Student: The target is an Hpt domain-containing protein from an unclassified Roseinatronobacter.

Target sequence: MTSEVLDHETLAALLEAGGIEIAAALAEQLTNDFTRIHDSADAQISRLDLGEKPDFKAIHMIAHEMKGLALTIGAHKLADVSLRAEVLARDKDGEALASHLPEFTALCDRVRDALEQSIESLIT

Starting minibinder: MSKRKERYKKKVPKLADRLKRLFRFLRSSSSSSKSSRKYLALLRFALVVVDQVLYALVDSDDDDEEIIDYAISKFEFVENLLQRFLSLIKQ

Folding the sequences together gives this model.
Amino acid sequence: MTSEVLDHETLAALLEAGGIEIAAALAEQLTNDFTRIHDSADAQISRLDLGEKPDFKAIHMIAHEMKGLALTIGAHKLADVSLRAEVLARDKDGEALASHLPEFTALCDRVRDALEQSIESLIT
Amino acid sequence: MSKRKERYKKKVPKLADRLKRLFRFLRSSSSSSKSSRKYLALLRFALVVVDQVLYALVDSDDDDEEIIDYAISKFEFVENLLQRFLSLIKQ
């Protein structure tokens, strides 16, 4: 359910703050950031699956970024999961990251889907 | 690249200060307005993006051209957003 992973009222407050031009700019930026972060995390999962060393600095950076974005749009579960990824990357815990990153990317996808649905209903 | 990165590292705190001052002003000026709450949500988002820009610029290596370019593009996004917002509230 989209409401389970994303607080629609929080997102609406953000998107309705400045009219259609600002809403469109925010929607585009949010979509681009979610896609970039998801794809970066997927790349790290692939490295881990092949037995390669993950890029802990890159993971830390995208996890920190997603935590901030998730909080501003009302995606509190994603913010919690992002904080966990951030801590694991900081601690260079590759084994725990291998277990955790699939949960992180799956939740990014669920929130992105909910975000797209909310954007469509609020801007169209 | 190093000079451009260092230039923006100096610009980011100034933008953050402008956003923080505007945020505090709007918060103190209206406590219950629906428009005020939406404006504060927008400014909080902008501050989150500015934090991400600073984080990327401080943490990146000088030869991380893609990371630095993207951070600068996000900085310019926030500057543009602030200009649009200021135009809006002056109406």
């Amino acid at each position: 359910m989209t409401s389970e992973v994303l607080d629609h009222e929080t997102l609406a407050a953000l998107l309705e703050a400045g009219g259609i031009e600002i809403a469109a700019a925010l929607a585009e930026q949010l979509t681009n950031d979610f896609t970039r972060i998801h794809d970066s995390a997927d790349a790290q999962i692939s490295r881990l699956d092949l037995g390669e060393k993950p890029d802990f600095k890159a993971i830390h950076m995208i996890a920190h970024e997603m935590k901030g974005l998730a909080l501003t749009i009302g995606a509190h579960k994603l913010a919690d999961v992002s904080l966990r990824a951030e801590v694991l990357a900081r601690d260079k815990d590759g084994e725990a990251l291998a277990s955790h990153l699939p949960e992180f990317t799956a939740l990014c996808d669920r929130v992105r889907d909910a975000l797209e649905q909310s954007i469509e209903s609020l801007i169209t | 690249m190093s000079k451009r990165k260092e230039r923006y590292k100096k610009k980011v705190p100034k933008l953050a200060d402008r956003l923080k001052r505007l945020f505090r002003f709007l918060r103190s000026s209206s406590s219950s307005s629906k428009s005020s709450r939406k404006y504060l949500a927008l400014l909080r988002f902008a501050l989150v993006v500015v934090d991400q820009v600073l984080y990327a610029l401080v943490d990146s290596d000088d030869d991380d051209e893609e990371i630095i370019d993207y951070a600068i593009s996000k900085f310019e996004f926030v500057e543009n957003l602030l200009q649009r917002f200021l135009s809006l509230i002056k109406q």

Tutor: Every structure we discuss, and every gain, loss or tie in binding, is computed rather than measured.

Student: Binder Leu42 rests against target Leu14, Ala17, Ile22 and Leu26. With L42Y, would the binder hold on more firmly?

Tutor: No, far less firmly, by prediction. Tyr42 loses target Leu14, and binder Leu81 loses target Ile22. A bulky, hydroxyl-tipped ring probably fits this nonpolar patch poorly. The starting design remains our template, the best so far.

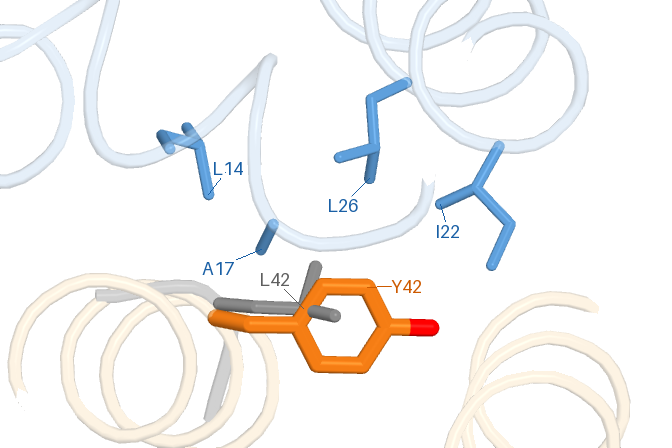
L42Y beside target Leu14, Ala17, Ile22 and Leu26, with the old side chain gray, the new one orange and target residues blue. The close-ups each come from a single predicted structure, whose polar contacts are dashed; the text follows the consensus of the predictions, so the two can differ.

Student: Binder Phe77 lies on target Ala25, Leu26 and Gln29. Is the F77K variant worse than the template?

Tutor: Yes, predicted binding is worse. Lys77 only grazes Gln29, suggesting that a flexible, charged chain cannot replace the ring's broad nonpolar face.

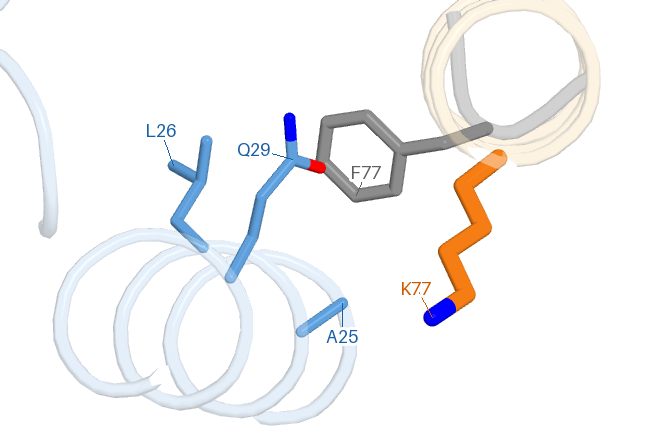
F77K beside target Ala25, Leu26 and Gln29.

Student: Binder Leu88 touches Gly18 in a target loop. Would L88Y hurt the grip?

Tutor: No, it is predicted to improve it. Tyr88 covers both target Gly18 and Gly19. Glycines leave the backbone exposed, which may suit a flat ring. L88Y joins the template.

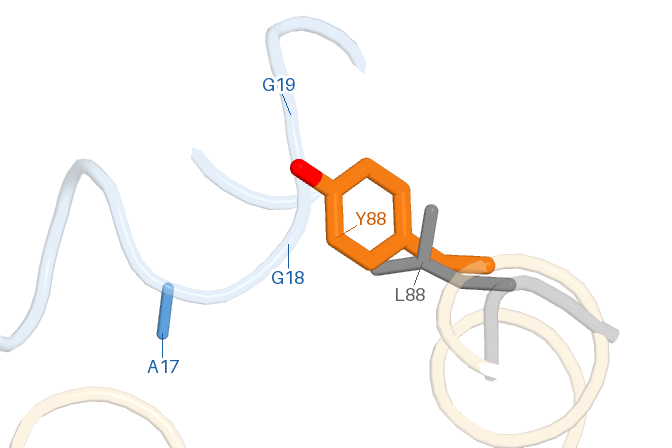
L88Y beside target Ala17, Gly18 and Gly19.

Student: Binder Gln52 hydrogen-bonds to target Glu65's backbone, binder Tyr55 to target His60, and binder Tyr70 to target Asp33 and Arg36. Would Q52F+Y55F+Y70A hold more firmly?

Tutor: No, about as firmly in the prediction, so the template stays. Those hydrogen bonds vanish, but Phe52 meets target Met61 and Glu65, and Phe55 still lies against target His60, Met61 and His64. Added packing may offset the losses.

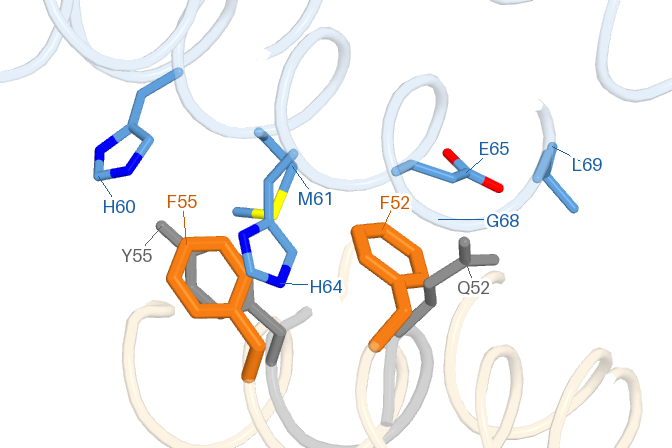
Q52F and Y55F near target His60, Met61, His64 and Glu65.

Student: Binder Phe45 sits among target Leu14, Leu26, Leu30 and Thr72, while binder Tyr55 and Tyr88 meet the target's His60 patch and glycine loop. Is F45V+Y55H+Y88K worse?

Tutor: Yes, far worse as modelled, with no reliable placement on the target. Replacing these large rings probably removes too much packing, though no single substitution can be blamed.

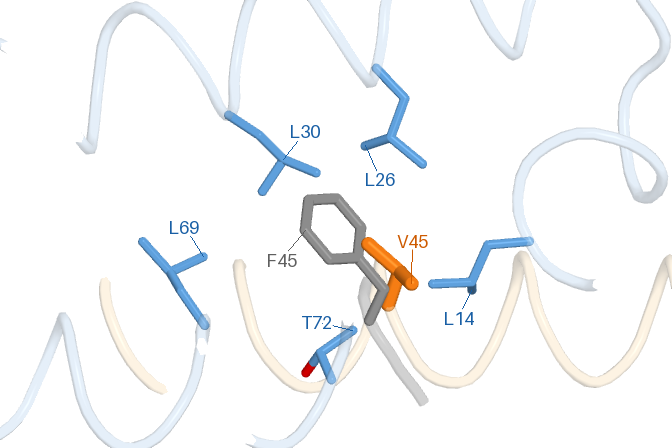
F45V among target Leu14, Leu26, Leu30 and Thr72.

Student: Would F77I, replacing the binder's ring over target Ala25, Leu26 and Gln29, loosen the grip?

Tutor: Yes, predicted binding weakens greatly. Ile77 just brushes Gln29. Being nonpolar seems insufficient here: the shorter, branched isoleucine lacks phenylalanine's reach and flat shape.

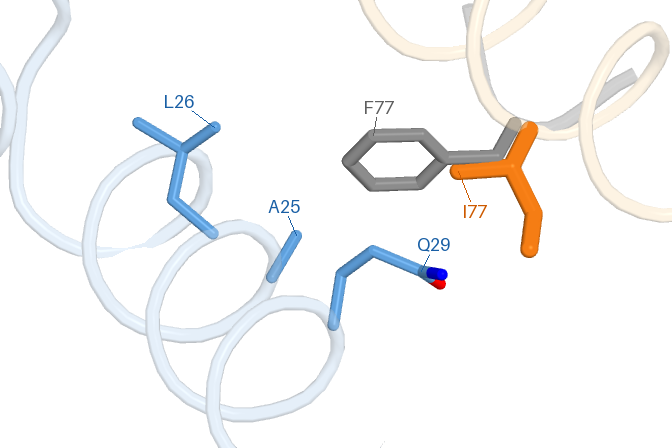
F77I beside target Ala25, Leu26 and Gln29.

Student: F45M+D59E+F77Y changes the binder's rings around target Leu26, plus binder Asp59, whose backbone hydrogen-bonds to target Lys57. Would it hold more tightly?

Tutor: No, the computed hold is much weaker. Met45 misses target Leu30, Glu59 hardly reaches Lys57, and Tyr77 retains only target Gln29. Each site loses something, so any could contribute.

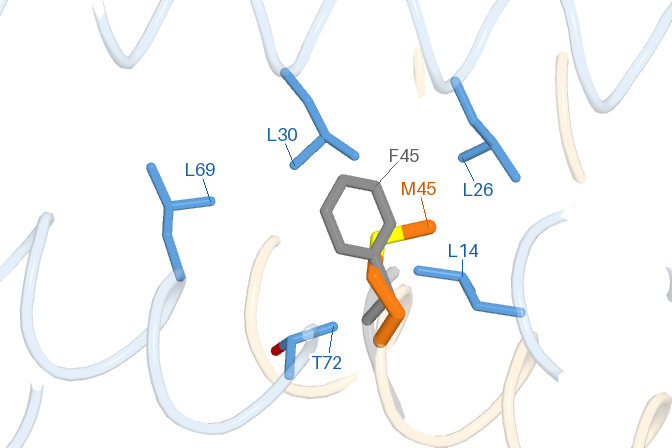
F45M among target Leu14, Leu26, Leu30 and Thr72.

Student: Binder Lys38 forms a salt bridge with target Glu16, binder Tyr70 bonds to target Asp33 and Arg36, and binder Phe85 skims target Ala17 and Ile22. Is K38L+Y70W+F85L worse than the template?

Tutor: Yes, far worse by prediction, and the binder shifts position. Leu38 moves onto target Leu14, Gly18 and Ile22, Trp70 onto target Glu65, and Leu85 onto Ile22. The lost polar links may have helped align the helices, but the substitutions' effects are inseparable.

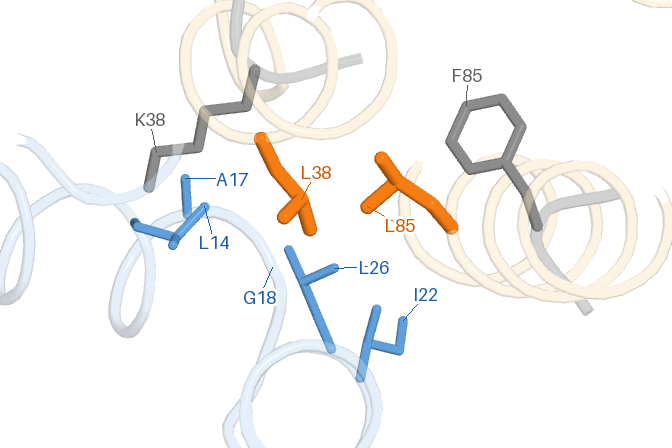
K38L and F85L near target Leu14, Gly18 and Ile22, with the old binder laid onto the new pose.

Student: Binder Lys38 pairs with target Glu16, binder Leu81 touches target Ile22 and Leu26, and binder Arg84 leans on Ile22. Would K38D+L81Y+R84K hurt the grip?

Tutor: Yes, severely in the prediction, which finds no dependable bound arrangement. Asp38 might repel Glu16, and Tyr81 might crowd its site, but there are no contacts to confirm either.

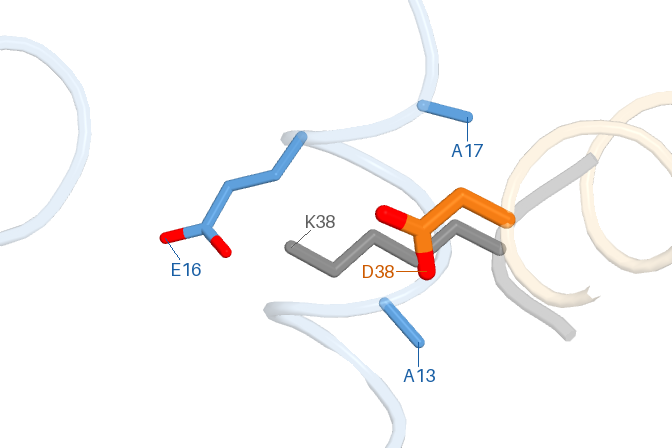
K38D beside target Ala13, Glu16 and Ala17.

Student: Binder Tyr55 spans target His60, Met61 and His64. With Y55S, would the hold be firmer?

Tutor: No, it is expected to be far weaker. Ser55 merely skims His64, and binder Tyr70 loses its hydrogen bonds. Since phenylalanine was tolerated here in a combined variant, the ring probably matters more than the hydroxyl.

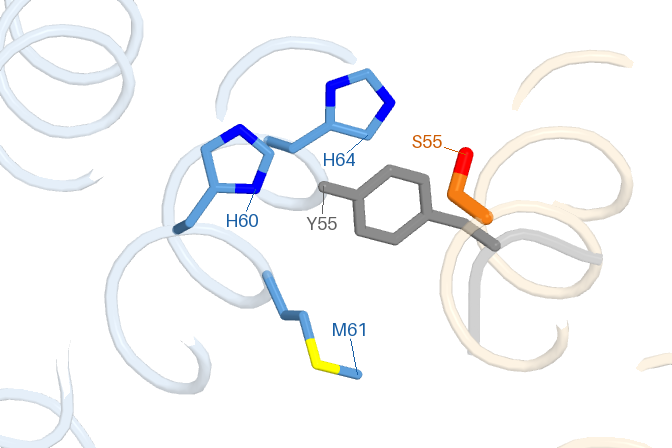
Y55S beside target His60, Met61 and His64.

Student: F77E puts an acid where the binder's ring meets target Ala25, Leu26 and Gln29. Is that variant worse?

Tutor: Yes, predicted binding is much worse, and the binder's placement becomes uncertain. Burying a charge against alanine and leucine is probably costly, on top of losing the ring.

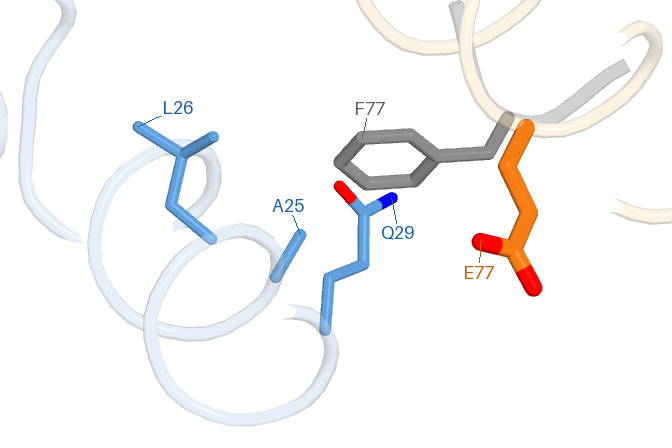
F77E beside target Ala25, Leu26 and Gln29.

Student: Binder Arg84 rests on target Ile22. Would R84M weaken the grip?

Tutor: No, modelled binding holds steady, and the template is unchanged. Met84 touches target Glu21 and Ile22, while binder Leu81 loses Ile22. Arginine's charge appears dispensable.

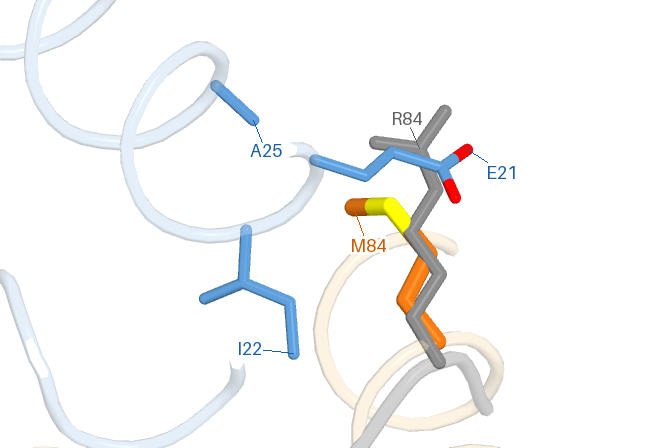
R84M beside target Glu21, Ile22 and Ala25.

Student: Binder Leu81 nestles against target Ile22 and Leu26. Would L81R hold more firmly?

Tutor: No, far less firmly, as computed. Arg81 makes only glancing contact with target Glu21, Ile22 and Ala25. Having an acid nearby apparently cannot repay the lost nonpolar packing.

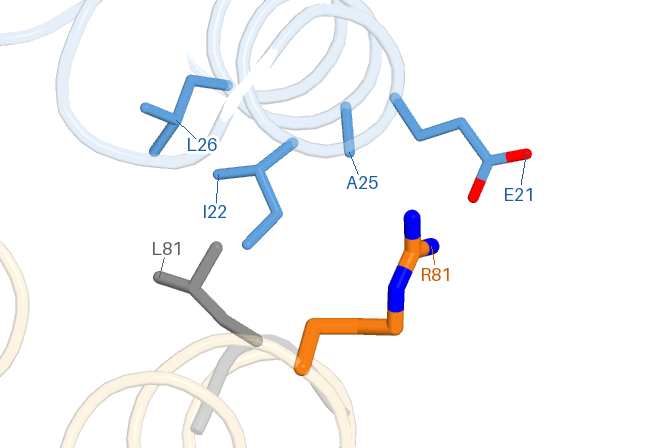
L81R beside target Glu21, Ile22, Ala25 and Leu26.

Student: Binder Lys38 lies along target Ala13 and Ala17 while pairing with target Glu16. Is K38Y worse than the template?

Tutor: Yes, far worse in the prediction. Tyr38 keeps the alanines but loses the salt bridge, and binder Leu42 leaves target Leu14, Ala17 and Ile22. Lysine's slim stem and positive tip both seem suited to this site.

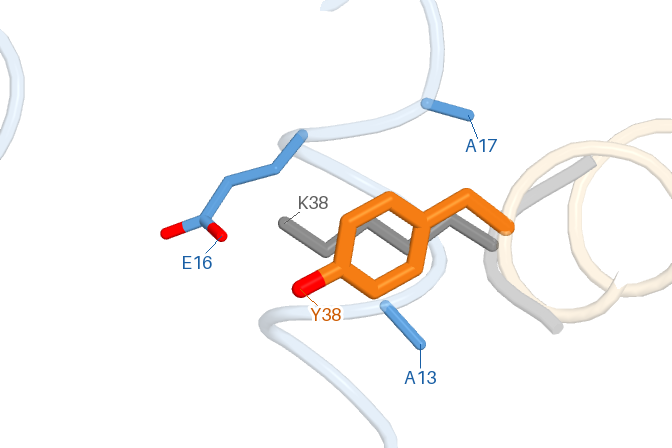
K38Y beside target Ala13, Glu16 and Ala17.

Student: Binder Phe45 occupies the target's leucine cluster, while binder Gln52 and Tyr55 bond to target Glu65 and His60. Would F45Y+Q52F+Y55F hurt the grip?

Tutor: No, predicted binding improves, and all three substitutions enter the template. Tyr45 keeps target Leu14, Leu26 and Thr72, though not Leu30. Phe52 adds target Met61, Phe55 preserves the ring's packing, and binder Tyr70 gains a hydrogen bond to Glu65. The earlier tie also contained Q52F+Y55F, so the difference could reflect adding Tyr45, keeping Tyr70, or both.

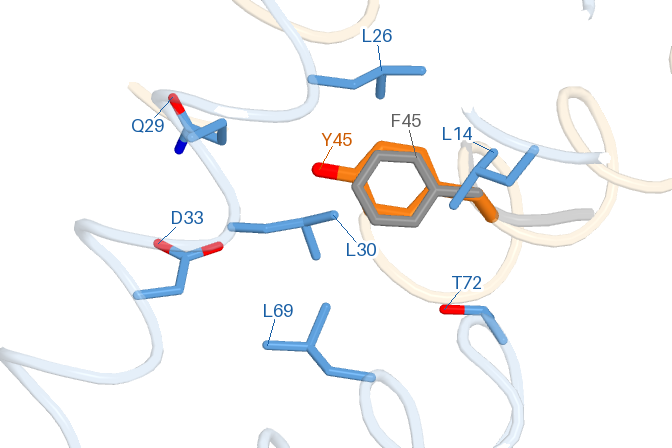
F45Y among target Leu14, Leu26, Leu30, Asp33 and Thr72.

Student: Binder Arg37 grazes target Glu9, Thr10 and Ala13, binder Asp59 bonds to target Lys57, and binder Leu81 meets target Ile22 and Leu26. Would R37H+D59S+L81M hold more firmly?

Tutor: No, about equally by prediction, so it is not carried forward. His37 brushes Ala13, Ser59 keeps the backbone hydrogen bond, and Met81 keeps leucine's partners, which probably explains the tie.

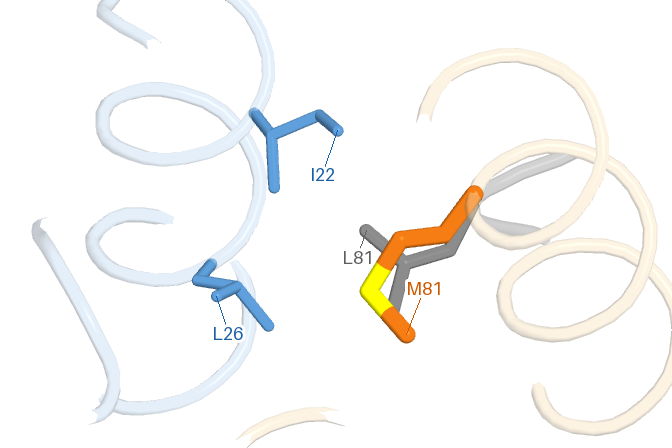
L81M beside target Ile22 and Leu26.

Student: Binder Pro13 and Phe25, in the first helix, have no lasting target contact, while binder Phe77 covers target Ala25, Leu26 and Gln29. Is P13K+F25E+F77W worse?

Tutor: Yes, computed binding is far worse. Trp77 retains those partners, but binder Lys38 loses target Ala13 and Glu16. The contacts leave the cause unclear: either the larger ring or a disturbed binder fold could contribute.

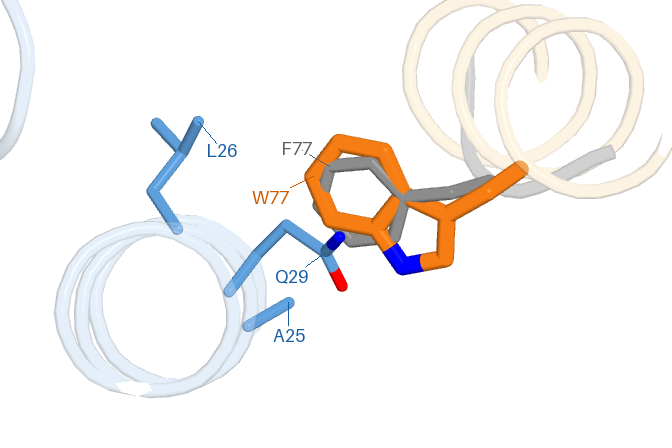
F77W beside target Ala25, Leu26 and Gln29.

Student: Binder Asp51 hydrogen-bonds to target His64. Would D51E hurt the grip?

Tutor: No, binding is expected to hold steady. Glu51 makes the same bond, so either acid seems to reach. The template keeps Asp51.

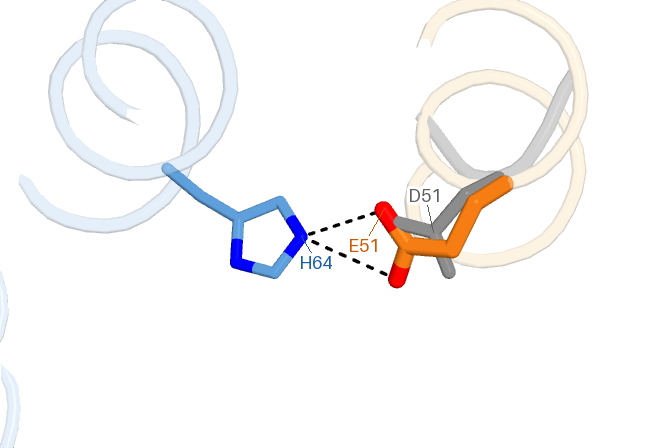
D51E beside target His64.

Student: Which design is best overall?

Tutor: The one carrying F45Y+Q52F+Y55F+L88Y, predicted to bind far better than the start, with a confidently modelled interface.

Final sequence: MSKRKERYKKKVPKLADRLKRLFRFLRSSSSSSKSSRKYLALLRYALVVVDFVLFALVDSDDDDEEIIDYAISKFEFVENLLQRFLSYIKQ

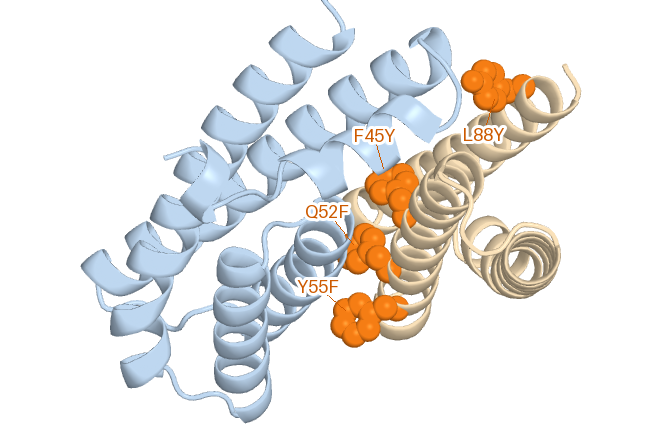
The final complex, with the target pale blue, the binder pale orange and side chains that differ from the start as orange spheres.

Student: What does this target want from a binder?

Tutor: The predictions favor closely fitted packing from the binder's second and third helices. Binder Leu42, an aromatic ring at 45, Phe77 and leucine or methionine at 81 cover the nonpolar surface around target Leu14, Ile22 and Leu26. A ring at binder position 55 suits target His60, Met61 and His64, with binder Phe52 fitting alongside, and binder Tyr88 suits the target's glycine loop.

Around that packing, they favor binder Lys38 paired with target Glu16. The best design also keeps an acid at binder position 51 for target His64, and binder Tyr70 and Lys74 facing target Asp33 and Glu65, although no variant isolates their worth. In the binder, the predictions argue against charges at 77 or 81, isoleucine at 77, serine at 55, and tyrosine at 38 or 42.